# Refining a nanobody against PhnH, substitution by substitution

The target was PhnH, a subunit of alpha-D-ribose 1-methylphosphonate 5-triphosphate synthase from Pseudomonadota, and the binder was a 112-residue nanobody. All structures and outcomes here came from model predictions, and none from experiment.

Target sequence: MSPGLAGTPVAVAALAPGFADPVHAAQATFRRLLDAMARPGRVQTLDRASLQGLERTTPMAPATLAVLLALADADTRVWISPEVGRDPHQTDALVAYARFHTGMAVAHDVSSCEFAFALVGAACEDVLCRLNPGSDEAPEDGATLVIEAAGLDALEEPAGAEPPTQRLPGDGVWVRLTGPGIRHAHRLQVAGLDLGFWQQRAAAHLSFPRGIDLVFSCGEQLAALPRSTRVEILGHDRSV

Starting nanobody: EVQLVESGGGLVQAGGSLRLSCVASGIKLPKRPIAWYRQPPGNERDWVATIRKKNTDYADSVKGRFTVSRDNAKNTLYLQMNSLEPEDTATYYCWDQKRQIWGQGTLVTVSS

This is the structural model for those sequences.
Amino acid sequence: MSPGLAGTPVAVAALAPGFADPVHAAQATFRRLLDAMARPGRVQTLDRASLQGLERTTPMAPATLAVLLALADADTRVWISPEVGRDPHQTDALVAYARFHTGMAVAHDVSSCEFAFALVGAACEDVLCRLNPGSDEAPEDGATLVIEAAGLDALEEPAGAEPPTQRLPGDGVWVRLTGPGIRHAHRLQVAGLDLGFWQQRAAAHLSFPRGIDLVFSCGEQLAALPRSTRVEILGHDRSV
Amino acid sequence: EVQLVESGGGLVQAGGSLRLSCVASGIKLPKRPIAWYRQPPGNERDWVATIRKKNTDYADSVKGRFTVSRDNAKNTLYLQMNSLEPEDTATYYCWDQKRQIWGQGTLVTVSS
């Protein structure tokens, strides 16, 4: 028992509301997330009815907050990156909000959480490296990392499609995804993730069944990239 | 080796019923969410139903006709399918998301 790690109690009257319709919104959010994990690399949009009450409630985008509210509970330890808020007070307020609505435990060390929430950026590579990837005996104990991105773009490759001979849109990194739940291949770009992040993620698949499951969120959208998915980095040369 | 094995598929006339089984081997069936998916011929896998904690959830297209249940003593997840229609024709899979395990699938063919 570690009661001294709980921190300062939060006054209930100061907190913003959660889901407007918690039972249905949590169920719909979980359904979308589960499907995103089953069919990786597809950008999914959460229902606006499910996100009602979450617009501009916290520093998190509605999809990010919905995932937090749907997944976290009294049996989960959650790490929230200090960078999610504009300043430490805003991040502390978000943590208090999350504890109130979910009953979650706060993980103060990223290595000890079941769920981690981060904002896209250079620190994501370090976070990915430090998360618990589970064990060969119990890979299900590995953490899930939710990254709030600046944008999500995806393309499905048809059967027999040749790799593109021209560079894909934008100046970010595109990846090609294959594996369970993908019929041929999907391509994904997560705005704000750099080459180093993707190199680490592609290499991490070598340790399967261990690894980190990834969820990307942006606005009202999400996509998932479970640890079972193979990642190939596509060219992103801007030599036009 | 940890595996999920589906069975109980077959040919059935529209309006009929089938019960599919998903038997876990190498581990006990987990208490965490387990889902049924189906893959119609030439299409992608679609979500059918989930059993999560004490709740079940169903795709709109099967709600009221399909029921998911679990028998922990037999290490088995069931999908009871009633009032089958030709559009239910598919290979049915069980899915353990946390372990990243799909079953091999069992084919259901519903004739008109």
């Amino acid at each position: 028992m570690s009661p001294g790690l709980a921190g300062t109690p939060v006054a209930v009257a100061a907190l913003a509301p959660g889901f407007a319709d918690p039972v249905h919104a949590a169920q719909a959010t979980f359904r979308r997330l589960l499907d995103a994990m089953a069919r990786p690399g597809r950008v999914q949009t959460l229902d606006r009815a499910s996100l009602q009450g979450l617009e501009r409630t916290t520093p998190m985008a509605p999809a990010t907050l919905a995932v937090l509210l749907a997944l976290a509970d009294a049996d989960t330890r959650v790490w929230i990156s200090p960078e999610v808020g504009r300043d430490p007070h805003q991040t502390d307020a978000l943590v208090a909000y999350a504890r109130f609505h979910t009953g979650m435990a706060v993980a103060h060390d990223v290595s000890s959480c079941e769920f981690a929430f981060a904002l896209v950026g250079a620190a994501c590579e370090d976070v990915l490296c430090r998360l618990n990837p589970g064990s060969d005996e119990a890979p299900e104990d590995g953490a899930t990392l939710v990254i709030e991105a600046a944008g999500l773009d995806a393309l499905e490759e048809p059967a027999g499609a040749e790799p593109p001979t021209q560079r894909l849109p934008g100046d970010g990194v595109w990846v090609r995804l294959t594996g369970p739940g993908i019929r041929h291949a999907h391509r994904l770009q997560v705005a704000g993730l750099d080459l180093g992040f993707w190199q680490q993620r592609a290499a991490a698949h070598l340790s399967f069944p261990r690894g980190i499951d990834l969820v990307f969120s942006c606005g009202e959208q999400l996509a998932a990239l479970p640890r079972s998915t193979r990642v190939e980095i596509l060219g992103h040369d801007r030599s036009v | 080796e940890v595996q999920l094995v589906e069975s109980g598929g077959g040919l059935v006339q529209a309006g009929g019923s089938l019960r599919l089984s998903c038997v876990a081997s190498g581990i006990k069936l987990p208490k965490r969410p387990i889902a049924w998916y189906r893959q119609p011929p030439g299409n992608e896998r679609d979500w059918v139903a989930t059993i999560r904690k004490k709740n079940t959830d169903y795709a709109d297209s099967v709600k009221g006709r399909f029921t998911v249940s679990r028998d922990n003593a037999k290490n088995t997840l069931y999908l009871q399918m009633n009032s089958l229609e030709p559009e239910d024709t598919a290979t049915y899979y069980c899915w353990d998301q946390k372990r990243q395990i799909w079953g091999q699938g069992t084919l259901v063919t519903v004739s008109s």

Residues are numbered sequentially along each chain, not by an antibody scheme.

The starting design sat against a target helix. Nanobody Pro33 and Arg52 touched the target's Phe30, while Trp95 and Gln97 of CDR3 covered its Leu34 and Met37. Around this nonpolar patch, nanobody Arg32 and Arg99 formed salt bridges with target Glu140, Lys53 with target Asp73, and Asp57 with target Arg31.

## 1. K54S and R99L

Together, K54S and R99L were predicted to diminish binding sharply. No reliable pose emerged. In CDR2, Lys54 had made no consistent contact, whereas Arg99 in CDR3 had engaged target Glu140 and the backbone of Glu137. Each substitution removed a positive charge, and their effects could not be separated.

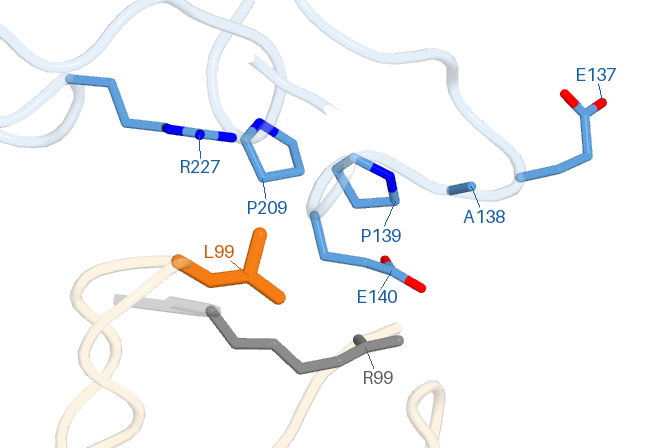
R99L near target Glu137, Glu140 and Arg227, with the old side chain gray, the new one orange and target residues blue. Each close-up shows one of several predicted models, with close polar atoms joined by dashes; only those that persist from model to model count as bonds in the text.

## 2. R52M and Q97R

The candidate with R52M and Q97R underperformed the starting design in silico. Met52 still touched target Phe30 but lacked arginine's hydrogen bond to the Ala70 backbone, and nanobody Lys53 lost its salt bridge. Arg97 placed a charge against the target's nonpolar Leu34 and Met37. Either change might have outweighed the hydrogen bonds that nanobody Gln100 gained.

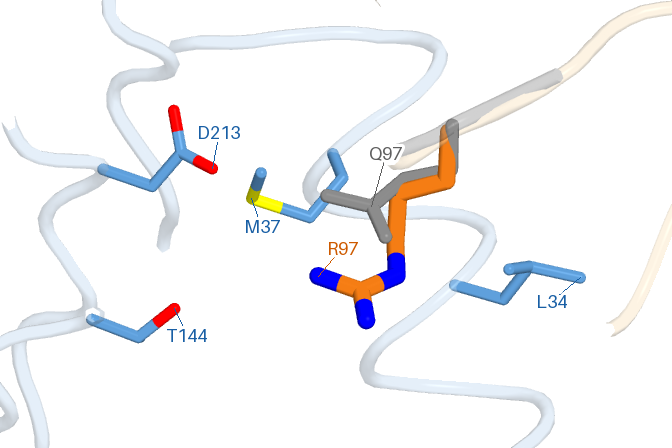
Q97R with target Leu34, Met37, Thr144 and Asp213.

## 3. R32H, P33I, K53W and R99K

Predicted affinity was far lower with R32H, P33I, K53W and R99K. The model could not place this candidate with confidence. The replaced residues had supplied salt bridges to target Glu140 and Asp73 and packing against Phe30, so no single cause stood out.

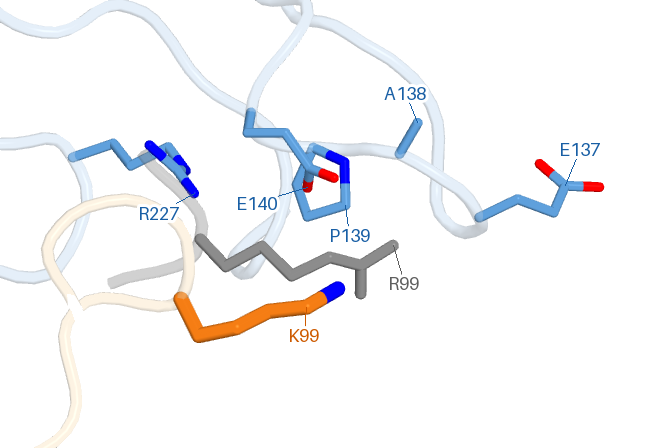
R99K beside the target stretch from Glu137 to Glu140.

## 4. P33L, K53G, Y58D and R99Y

Combining P33L, K53G, Y58D and R99Y was predicted to be very harmful. The pose was again uncertain. Glycine could not replace the bridge from nanobody Lys53 to target Asp73, but the other substitutions remained suspects too. The starting design was still the running best.

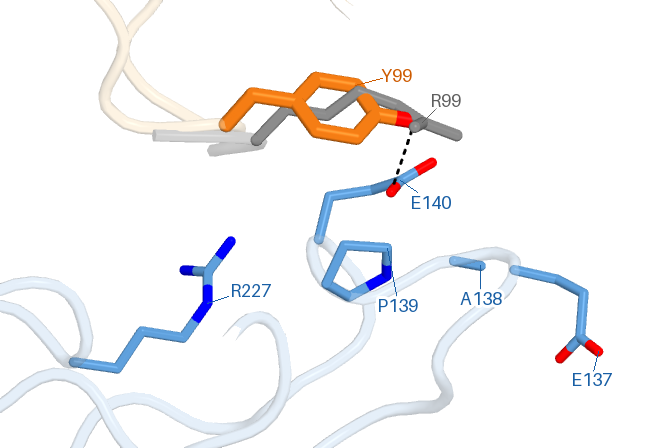
R99Y near target Pro139, Glu140 and Arg227.

## 5. Q97F and R99L

Q97F with R99L was predicted to boost binding, and the pair entered the running best. Where Gln97 had touched target Leu34 and Met37, the phenylalanine ring also reached Phe30 and Leu33, plausibly a better match for this greasy surface. Leu99 gave up the salt bridge and lay against target Pro139, Glu140 and Arg227. R99L had also appeared in candidate 1, so its effect evidently depended on its companion, or that companion drove the result.

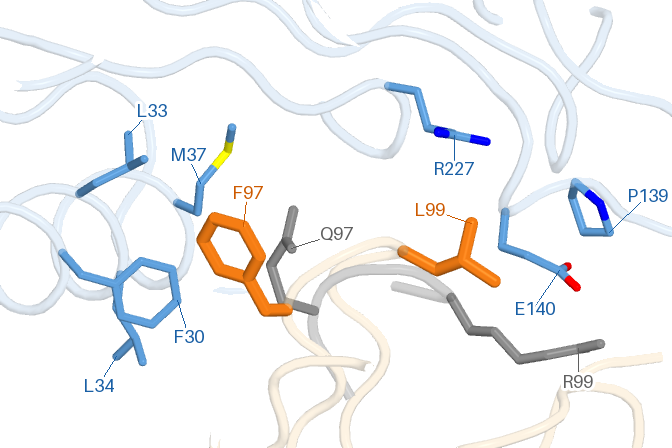
Q97F and R99L among target Phe30, Leu33, Leu34, Met37, Pro139 and Arg227.

## 6. F97N and Q100S

With F97N and Q100S, predicted affinity was much lower. The small, polar Asn97 kept only target Leu34 from the patch that phenylalanine had covered. Ser100 formed hydrogen bonds to the target's Met37 backbone and Ser228, but these apparently could not compensate.

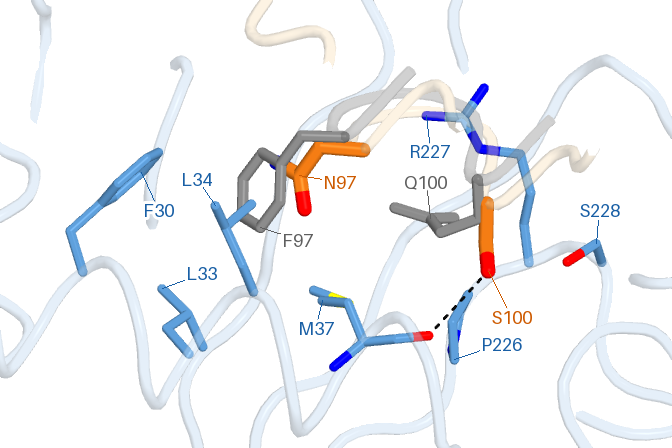
F97N and Q100S with target Phe30, Leu34, Met37, Pro226 and Ser228.

## 7. P33T

P33T alone outperformed the running best in silico and was carried forward. In CDR1, threonine touched target Phe30 just as proline had. The differences lay elsewhere: nanobody Asp57 regained its salt bridge to target Arg31, and the Tyr58 backbone bonded to that arginine, although Lys63 brought a like charge near it. Releasing proline's backbone constraint may have let the nanobody settle differently.

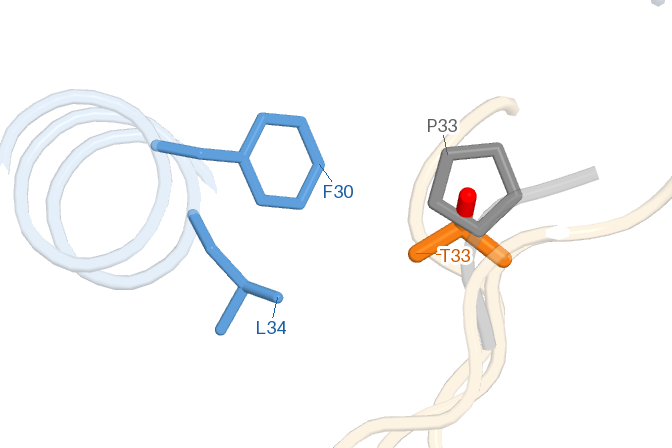
P33T next to target Phe30 and Leu34.

## 8. Y58F and L99F

Y58F and L99F were predicted to be harmless, with no clear benefit, and were not kept. Phe99 extended leucine's packing to target Glu140 and Pro209. Meanwhile, Phe58 lost touch with target Arg31, and the salt bridges of nanobody Arg32 and Asp57 disappeared. Gains and losses may have cancelled.

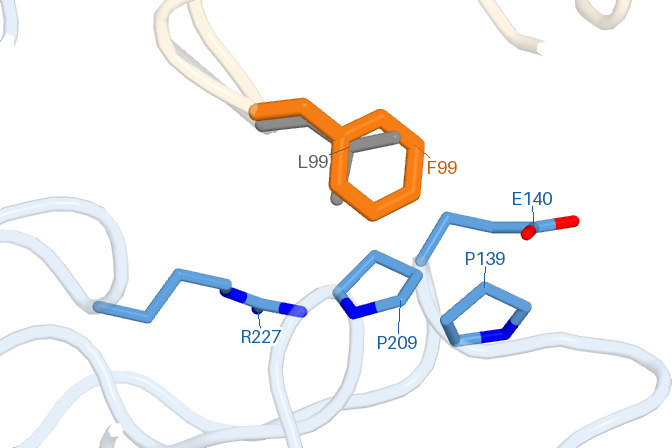
L99F with target Pro139, Glu140, Pro209 and Arg227.

## 9. K28L, R32S, I34L and Q100N

Predicted affinity was higher with K28L, R32S, I34L and Q100N, and all four joined the running best. The shorter Asn100 kept glutamine's contact with target Pro226 and added hydrogen bonds to Ser228 and the backbones of Met37 and Pro180.

In CDR1, Ser32 surrendered the salt bridge to target Glu140, but the Leu28 backbone now bonded to that glutamate, and nanobody Lys31 paired with target Asp141. The nanobody's own Leu34 made no lasting contact. No substitution could be credited individually.

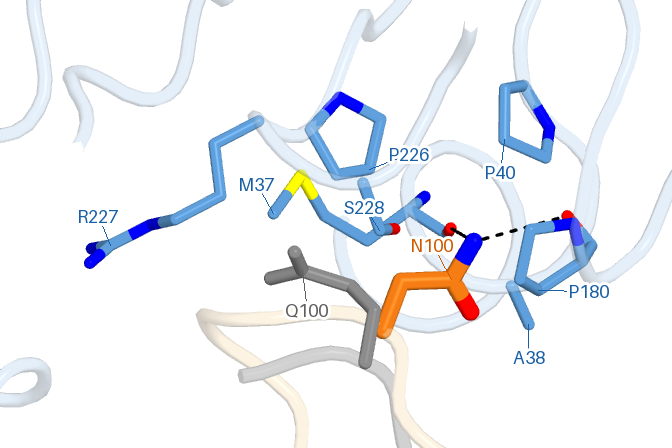
Q100N among target Met37, Pro180, Pro226 and Ser228.

## 10. R52N and K98I

R52N plus K98I underperformed badly in silico. No dependable pose was found. Arg52 had lain against target Phe30 and Leu71 while bonding to the backbone there. Lys98 had bridged to target Asp213 and hydrogen-bonded to Thr144 and the Gly142 backbone. Asparagine lacks the reach of arginine and isoleucine has no charged tip, so either loss could have mattered.

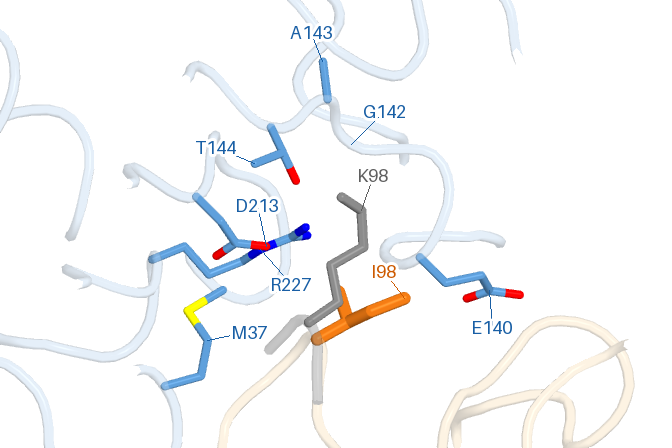
K98I near target Gly142, Thr144 and Asp213.

## 11. N55L

N55L left predicted affinity essentially unchanged and was not adopted. Neither side chain at this CDR2 position held on to the target, so the added hydrophobic surface seemingly had nothing to cover.

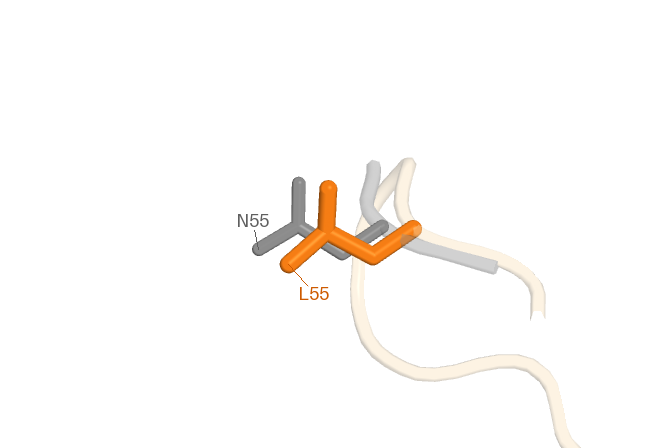
N55L, with no target residue close enough to be drawn.

## 12. I27F, R52K, Y58R and N100V

The set of I27F, R52K, Y58R and N100V was predicted to diminish binding greatly. Phe27 simply preserved the contact with target Pro139. Lys52 only grazed target Leu71, losing arginine's hydrogen bonds and its contact with Phe30, and Arg58 let go of target Arg31. Val100 had no side-chain amide to bond with the target's Met37 and Pro180 backbones. The damage may have been cumulative.

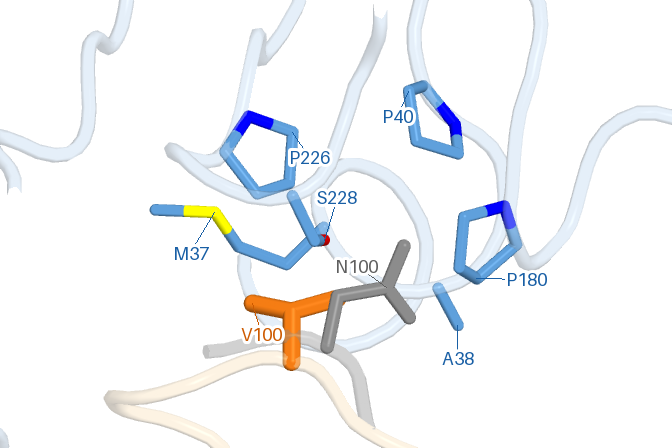
N100V with target Met37, Pro180, Pro226 and Ser228.

## 13. G26E, S32A, F97K and L99Y

G26E, S32A, F97K and L99Y gave a far lower predicted affinity. Without a trustworthy pose, only the earlier contacts offered clues. Lys97 replaced the ring on the target's hydrophobic patch with a charge, and Glu26 introduced an acid where glycine had skimmed target Asp136, Glu137 and Glu140. Both were plausible liabilities.

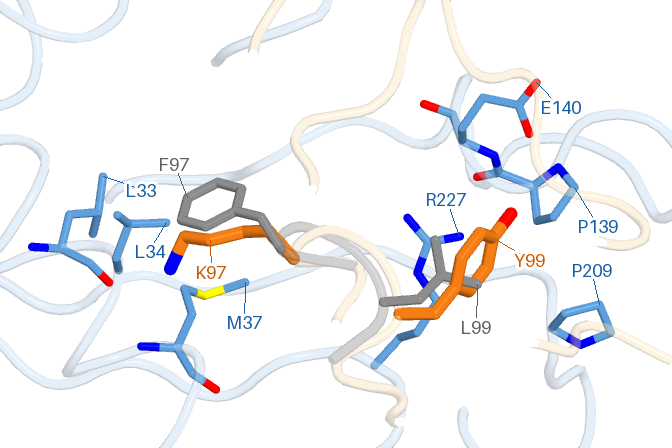
F97K and L99Y overlaid on the earlier design's pose, near target Leu34, Met37, Pro139 and Arg227.

## 14. L29V and P30S

L29V and P30S were predicted to be helpful, and this candidate became the running best. Neither CDR1 position made a steady contact before or after, so contacts did not explain the gain. An effect on loop shape was one possibility.

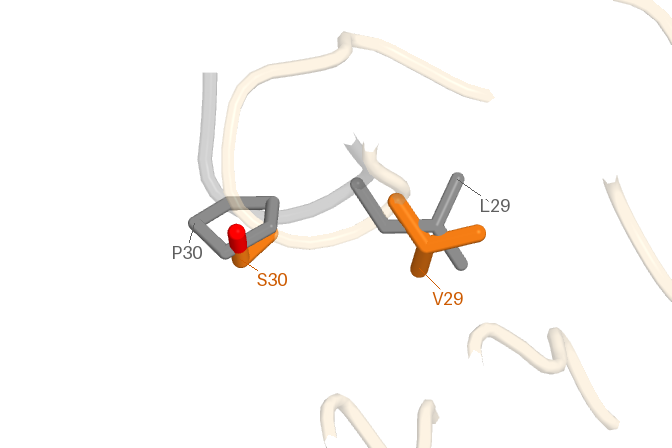
L29V and P30S, with no target residue near enough to show.

## 15. L28Y

L28Y performed about as well as the running best in silico, and Leu28 stayed. Tyrosine added packing against target Ala138 and Glu140 and retained the backbone hydrogen bond to Glu140. That bond needs no particular side chain, which may explain the tolerance.

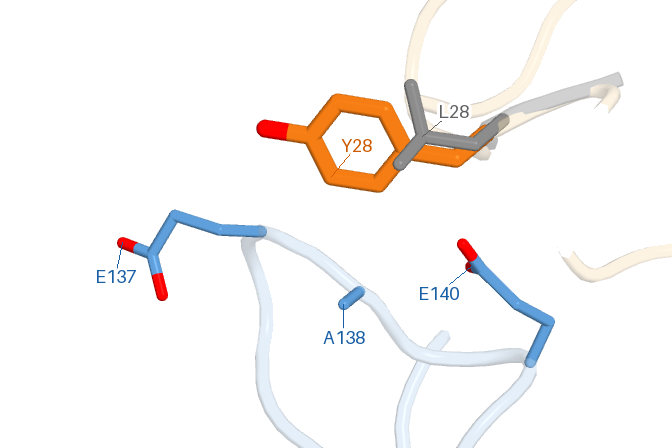
L28Y beside target Glu137, Ala138 and Glu140.

## 16. L28K and L99D

Introducing L28K and L99D was predicted to be strongly harmful. Lys28 preserved the backbone bond to target Glu140. Asp99 gained a salt bridge with target Arg227 but lost leucine's packing against Pro139 and Phe208, and nanobody Val2 left target Pro209. The new ion pair was probably a poor trade for nonpolar contact, though L99D was not tested alone.

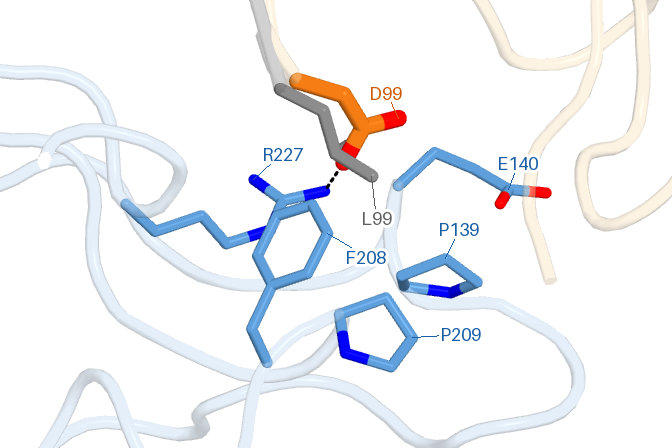
L99D with target Pro139, Phe208, Pro209 and Arg227.

## 17. R52E, D57R, F97Y and K98Q

The candidate carrying R52E, D57R, F97Y and K98Q fell far below the running best in predicted affinity. Its placement was unresolved. Arg57 put a like charge where aspartate had paired with target Arg31, Glu52 reversed another charge, and Gln98 could not form the salt bridge to target Asp213. The effect of the Tyr97 hydroxyl could not be separated from these.

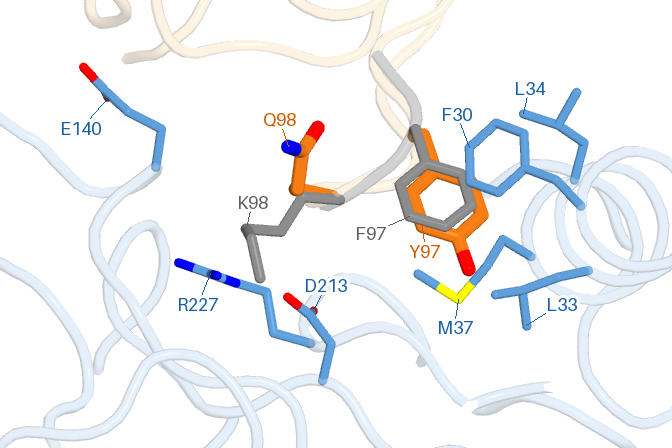
F97Y and K98Q laid onto the earlier design's pose, with target Phe30, Leu34, Met37 and Asp213.

## What the target wants

The best design overall was candidate 14, carrying K28L, L29V, P30S, R32S, P33T, I34L, Q97F, R99L and Q100N. Its predicted affinity was far higher than that of the start, and its interface was modelled with confidence.

Final nanobody: EVQLVESGGGLVQAGGSLRLSCVASGILVSKSTLAWYRQPPGNERDWVATIRKKNTDYADSVKGRFTVSRDNAKNTLYLQMNSLEPEDTATYYCWDFKLNIWGQGTLVTVSS

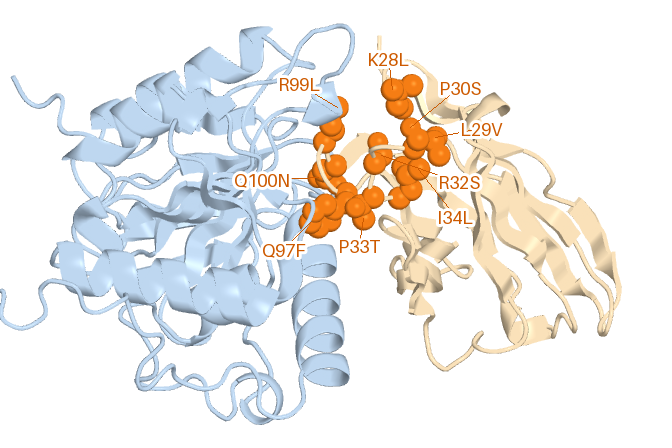
The final complex, with the target pale blue, the nanobody pale orange and side chains that differ from the start as orange spheres.

The predictions favored a hydrophobic centre, with nanobody Trp95 and Phe97 covering the target helix from Phe30 to Ala38. At nanobody position 99 they favored a nonpolar side chain against target Pro139 and Arg227, with leucine retained and phenylalanine apparently tolerated. Threonine was preferred to proline at nanobody position 33, the only gain traced to a single substitution.

Around that centre, the favored design used precisely placed polar groups: nanobody Arg52 against the target's Leu71 backbone, Lys53 with Asp73, Asp57 with Arg31, Lys98 with Asp213, and Asn100 with the Met37 and Pro180 backbones. Extra bulk at nanobody positions 28 and 55 brought no predicted benefit.

The predictions argued against replacing Phe97 with a polar or charged residue, putting an acid at position 99, or disturbing Arg52 and Lys98. Each of those changes came with other substitutions, so these cautions remained inferences.